Side-chain preferences of a minibinder against a Campylobacter transporter

The starting design was a 69-residue minibinder that laid two helices against a transporter from Campylobacter, of which the sequence used here may be a single domain.

Target sequence: MNILKGYFSSLQNEGDILSVKIDVLGVEFSVLMLDFSSFDFGGELELIFKEHELCFANLGANLSVENCFEARICRIKKGHILWHIFFKFKHFELGSIVDAKKGEELDLKIGQNKLCFVKANDITLRKTNV

Starting design: KTEKEKLQEAYDIALRERKNYGISLLVFTRAIQNSPESSEEEKREAREELAAFRKEYKAFFKEYERVMQ

Predicted structure:
């Protein structure tokens, strides 16, 4: 499970859909929410998404995904079928699961910088206060 | 995994599924309301479905927050 921490920046609504902007250490993230929840955006928020929802491409890719950020491969755990790629982004460590054959094809190595991405509707917002 | 962690994972999946359905329902409802080819009965049924979903989603989200505490 991937967790980023940040603070509410702004929102836009269209009908009952909210596009929420969260500031994560100077990087803006978008989260889609339904305007039915009466969510309290005050204080520190967690942005939660699964390792299979974090994808990546070469730097400079032009993607349809709202949340793109540069991160560095810091660890690779190779299984027979799946690889677990770990990225350093700011002080966070994030995981991405890829097919082993694709990992071989991409020649993934520790130290490479990638354009990581995650869809706004794959992120869950939660309050940090637990 | 603990029983609490299993429950929280199930609720996270359920919330995400409801969010995705709700977004689709909102897009579909707007298309119905704006179509000159839609009957008044179709427009009414779409609004009623959305209203029912909104009520159910609000109730579910309160329970989700309780489970995540």
């Amino acid at each position: 499970m991937n967790i980023l921490k940040g603070y509410f920046s702004s929102l836009q609504n269209e009908g009952d859909i909210l596009s929420v902007k969260i500031d994560v250490l100077g990087v803006e993230f978008s989260v889609l929410m339904l305007d039915f929840s009466s969510f309290d955006f005050g204080g520190e928020l967690e942005l939660i998404f699964k390792e299979h929802e974090l994808c990546f491409a070469n730097l400079g890719a032009n993607l349809s995904v709202e949340n793109c950020f540069e991160a560095r491969i810091c660890r690779i755990k190779k299984g027979h079928i799946l690889w677990h790629i770990f990225f350093k982004f700011k002080h966070f460590e994030l995981g991405s699961i890829v097919d082993a054959k694709k990992g071989e094809e991409l020649d993934l190595k520790i130290g490479q910088n990638k354009l990581c991405f995650v869809k706004a509707n794959d992120i869950t917002l939660r309050k940090t206060n637990v | 995994k603990t029983e609490k962690e299993k429950l929280q994972e199930a609720y996270d999946i359920a919330l995400r599924e409801r969010k995705n359905y709700g977004i689709s329902l909102l897009v579909f409802t707007r298309a119905i309301q704006n179509s000159p080819e839609s009957s008044e009965e179709e427009k009414r049924e779409a609004r009623e479905e959305l209203a029912a979903f909104r009520k159910e989603y609000k109730a579910f989200f309160k329970e989700y927050e309780r489970v995540m505490q």

Every outcome below was a prediction drawn from a modelled interface, so neither structures nor rankings were measured.

On the binder's first helix, R16 lay against target K50 and formed a salt bridge with target E53. Binder K19 hydrogen-bonded to the target backbone at L32, N121 and I123, while I23 rested on target L32 and L26 on target D16, I17 and F36. On the second helix, F53, R54, Y57 and K58 gathered around target F36, R54 also paired with target D16, and F61 met target S37. Each variant was made from, and compared with, the best design so far, termed the baseline.

1. R30K with M68F was predicted to be neutral, and the starting design remained the baseline. Binder R30 had only grazed target E14 and G15, whereas the lysine formed a salt bridge with E14. Binder F68 lost the methionine's faint contacts with target R126 and V130. Although the first helix also gained contacts with target M1, K50 and R126, these changes brought no net advantage.

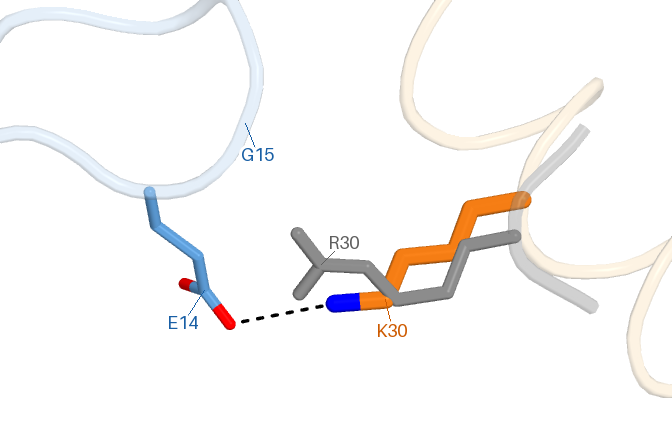
R30K beside target E14 and G15, with the old side chain in gray, the new one in orange and target residues in blue. Dashes in these pictures mark polar contacts in a single prediction; the discussion ignores those that don't recur across predictions.

2. The variant carrying L26K and R30H ranked worse and was set aside. It could not be placed reliably on the target, so its contacts were unknown. Binder L26 had leaned on target D16, I17 and F36, and a charge may have suited this partly hydrophobic patch poorly, although the histidine could also have contributed.

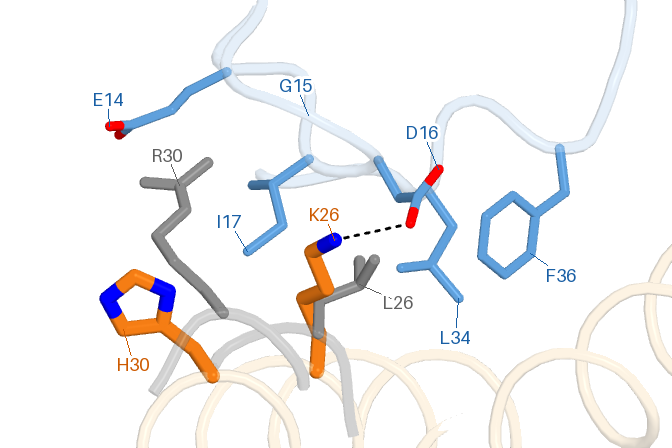
L26K and R30H with target E14 to I17, L34 and F36.

3. Combining R54P with K58N was predicted to be deleterious. Both original side chains had flanked target F36, and the arginine had paired with target D16. The variant gave no dependable bound arrangement. Proline lacks the backbone amide hydrogen that a helix uses, so distortion of the second helix was a plausible cause, alongside the loss of two long side chains.

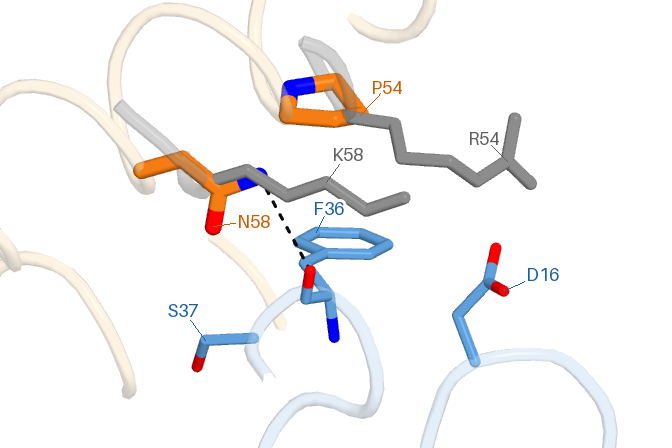
R54P and K58N with target D16, F36 and S37.

4. G22D, a single mutation in the first helix, ranked worse. The glycine had lain just within reach of target L34, and after the mutation the binder's position became uncertain. A carboxylate beside that leucine probably had little room and would have been costly to remove from water.

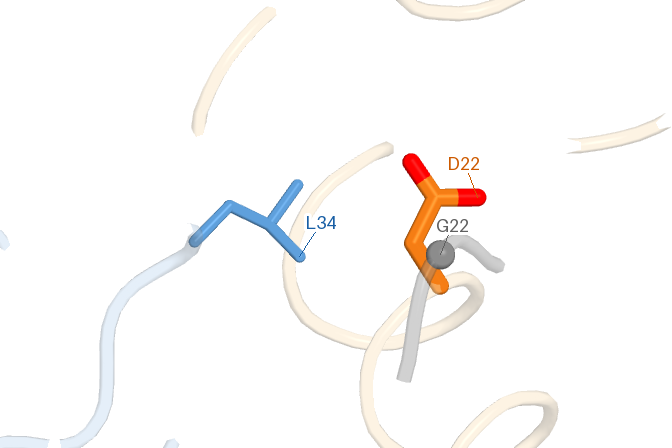
G22D beside target L34.

5. F61K left the ranking essentially unchanged and was not kept. The phenylalanine had rested on target S37, while the lysine only brushed target S37 and F39. The ring therefore seemed to contribute little, perhaps because it sat at the rim of the interface.

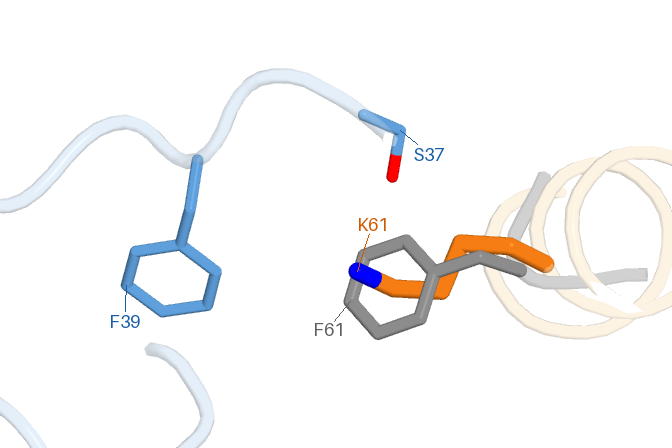
F61K with target S37 and F39.

6. R16N ranked far better and became the baseline. Despite its salt bridge with target E53, the arginine had held a positive charge close to target K50. The shorter, neutral asparagine made only light contact with target E53 and N121 to T124. Elsewhere, binder N20 gained a hydrogen bond to the backbone of target N121, and binder E9 reached target M1. Relief of repulsion or crowding probably let the helix settle more closely.

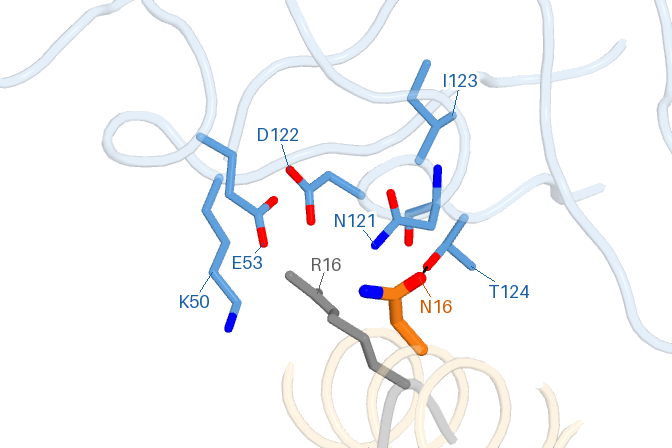
R16N with target K50, E53 and N121 to T124.

7. L26V and K58Q together were predicted to be beneficial, and both were carried forward. Valine preserved the leucine's contacts with target D16 and I17, while glutamine stayed against target F36 and added a hydrogen bond to its backbone. Binder I23 gained contact with target L34 as binder F53 lost it, and binder K19 no longer packed against target N121. The new hydrogen bond offered a plausible explanation, but neither mutation was tested alone.

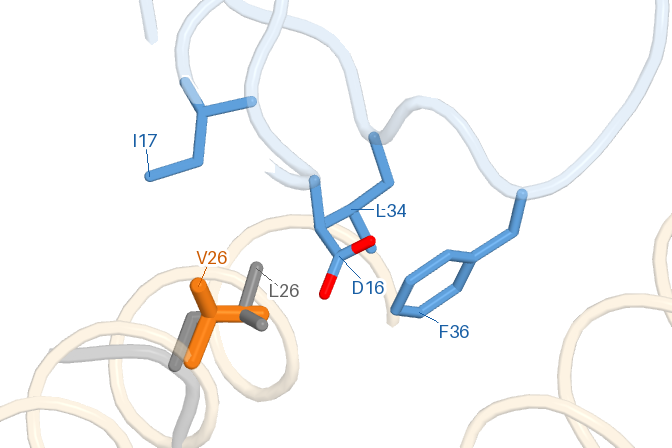
L26V with target D16, I17, L34 and F36.

8. R18P paired with R30L ranked far worse, and no trustworthy model of the complex emerged. In the baseline, binder R18 had skimmed target L34 and binder R30 had formed a salt bridge with target E14. Leucine could not supply that charge, and proline may have disrupted the helix immediately before binder K19. The two effects could not be separated.

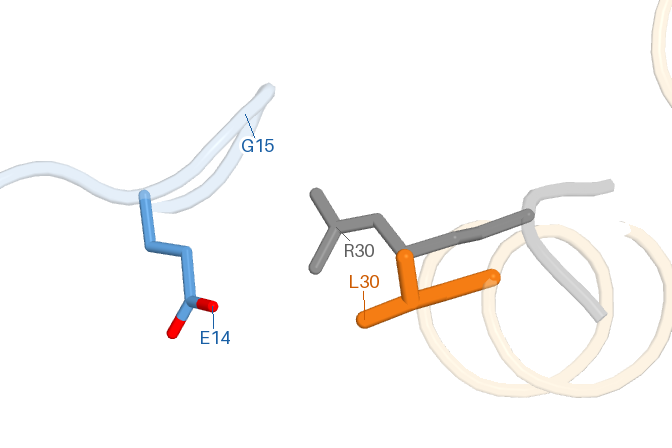
R30L with target E14 and G15.

9. The mutations R30E and R54F were jointly predicted to be deleterious. They removed the salt bridges to target E14 and D16, respectively. The glutamate found no lasting partner, whereas the phenylalanine lay against target D16, L34 and F36, and binder F53 and F61 changed partners. The extra nonpolar contact apparently did not offset a poorer charge match with this acidic loop.

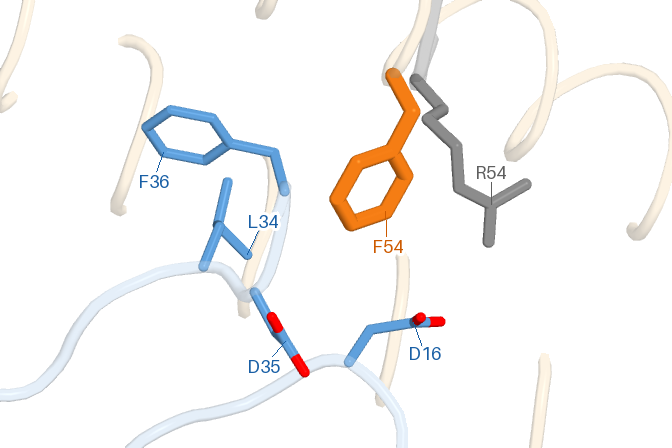
R54F with target D16, L34, D35 and F36.

10. With K19L and V27I, the design ranked level with the baseline, which was retained. Leucine gave up the lysine's hydrogen bonds to the target backbone but lay along target L32, M33 and L34. Binder I27 lost the valine's slight contact with target I17. Meanwhile, binder N16 and N20 gained hydrogen bonds to target N121, and binder D12 met target I48. These gains and the leucine's hydrophobic fit may have compensated for the lost bonds.

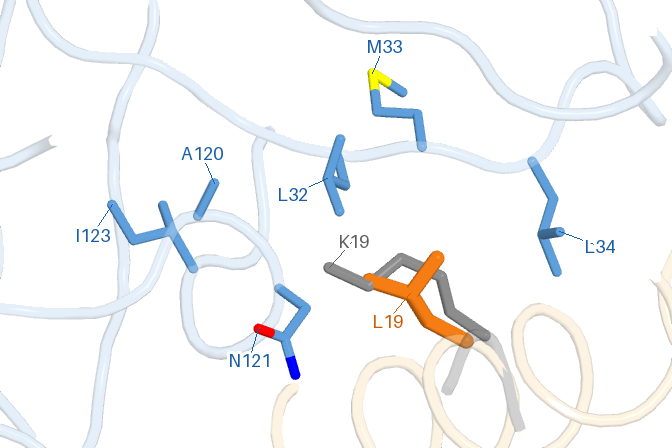
K19L with target L32 to L34, A120, N121 and I123.

11. K19Y was predicted to be strongly deleterious. The tyrosine rested on target T124, keeping neither the lysine's hydrogen bonds nor its packing against target L32 and L34. Binder N20 gained a hydrogen bond to target N121, but binder R30 parted from target E14. Because leucine had been tolerated here, the likelier problem was a rigid ring too bulky for the site, rather than loss of charge alone.

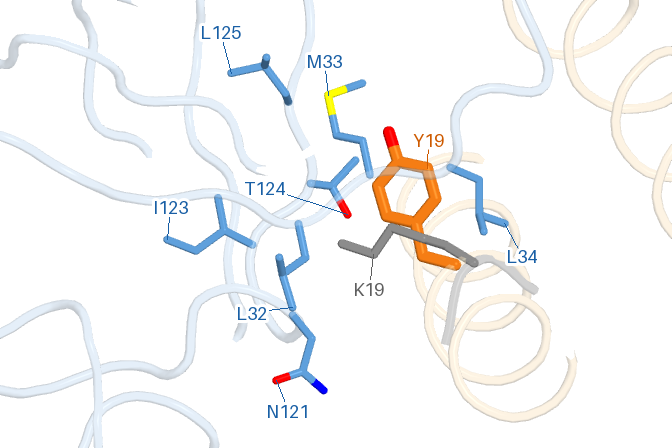
K19Y with target L32 to L34, N121 and I123 to L125.

12. F28E with M68Q ranked better, and both mutations entered the baseline. Binder position 28 had no persistent target contact before or after. At position 68, a backbone hydrogen bond with target N129 gave way to packing against target R126, which binder Q8 also now met. Binder D12 and N16 gained backbone-mediated hydrogen bonds with target T124 and N121, respectively, although binder R30 lost its salt bridge. Better enclosure of target R126 may have helped, but an indirect effect of F28E remained possible.

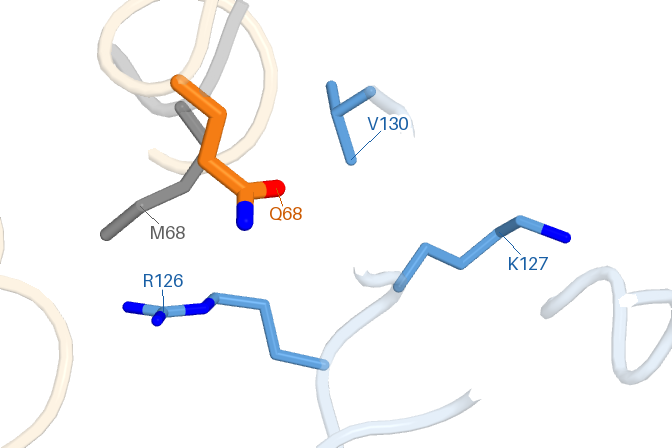
M68Q with target R126, K127 and V130.

13. Introducing Q8D and Q68D made the design rank far worse. Both glutamines had lain against target R126, whereas the aspartates hardly reached it. Binder D12 also lost its hydrogen bond with target T124, and binder K19 its contact with target M33, although binder R30 regained its salt bridge. Acids might have been expected to suit an arginine, but these were probably too short to pair with it.

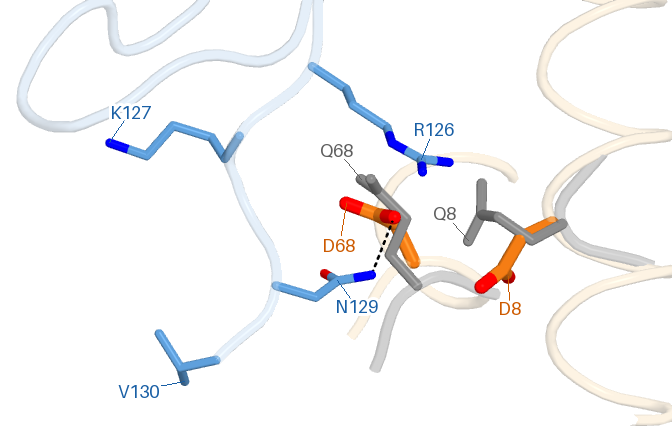
Q8D and Q68D with target R126, K127, N129 and V130.

14. At the same positions, Q8W and Q68V were predicted to be neutral and were not adopted. Both new side chains maintained the packing against target R126, and the tryptophan also reached target N129. Together with the preceding variant, this suggested that contact with the arginine mattered more than the glutamines' amide groups.

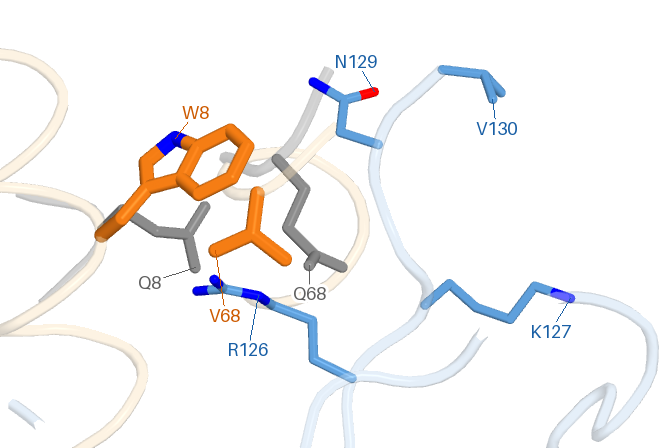
Q8W and Q68V with target R126, K127, N129 and V130.

15. The E9S and L50E variant ranked worse. Serine kept only a trace of the contact that binder E9 had made with target M1. Binder L50 had sat at the fringe of target D16 and F36, and its replacement brought a negative charge close to that aspartate. Repulsion, lost packing or both could have accounted for the decline.

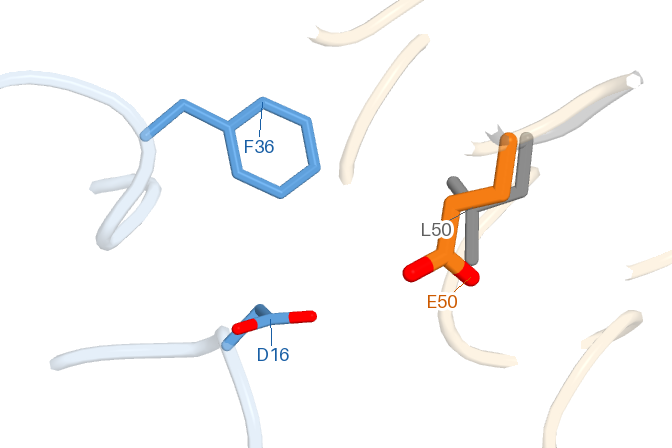
L50E with target D16 and F36.

16. For V26K, the predicted effect was deleterious. Like the valine, the lysine lay against target D16 and I17, and it added a salt bridge with D16, while binder R30 paired again with target E14. The contacts alone thus did not explain the result. The cost of partly burying a charge beside target I17 was one possibility, consistent with variant 2.

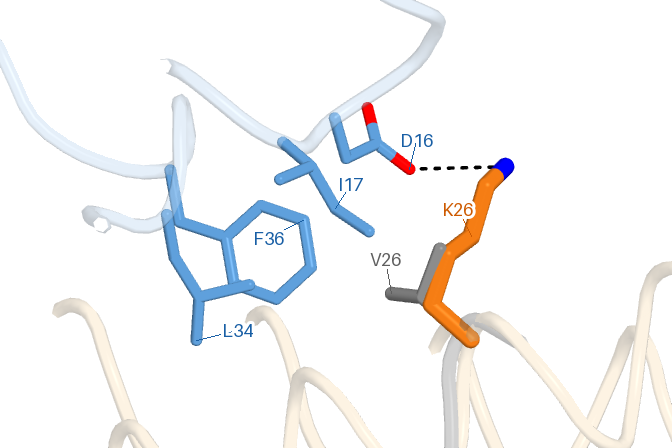
V26K with target D16, I17, L34 and F36.

17. R54K made no appreciable difference to the ranking, and the arginine was kept. The lysine stayed against target F36 without the salt bridge to target D16, and binder Q68 lost its packing against target R126. That salt bridge appeared dispensable, at least while a long, positive side chain remained.

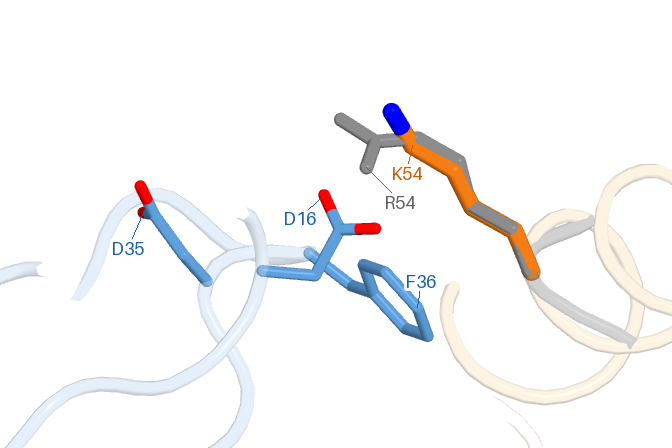
R54K with target D16, D35 and F36.

The best design overall was variant 12, which carried R16N, L26V, F28E, K58Q and M68Q. It ranked far better than the starting design, and its interface was predicted with confidence.

Final design: KTEKEKLQEAYDIALNERKNYGISLVVETRAIQNSPESSEEEKREAREELAAFRKEYQAFFKEYERVQQ

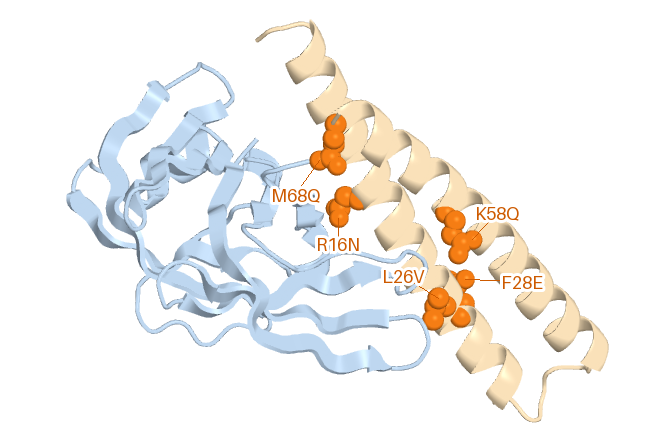
The final complex, with the target in pale blue, the binder in pale orange and side chains that differ from the start as orange spheres.

On the binder's first helix, the predictions favored a compact, neutral hydrogen-bonding residue at position 16, where asparagine gave the clearest gain and joined binder N20 in engaging target N121. Position 19 called for a side chain that fitted along target L32 to L34, such as lysine or, in one paired variant, leucine. At position 26 an aliphatic residue was preferred, with binder I23 continuing the hydrophobic surface.

On the second helix, the favored design surrounded target F36 with the aromatic F53 and Y57, neither of which was varied, a long positive residue at 54, and a glutamine at 58 that reached the target backbone. Binder positions 8 and 68 were best served by uncharged side chains able to lie against target R126, which binder D12 and Y64 also contacted. Position 61 tolerated lysine, and a salt bridge from position 30 did not track with rank.

The predictions disfavored arginine at binder position 16, tyrosine at 19, aspartate at 22 and lysine at 26. On the less certain evidence of paired mutations, they also argued against prolines within the helices, aspartates flanking target R126, and acidic residues facing target E14 and D16.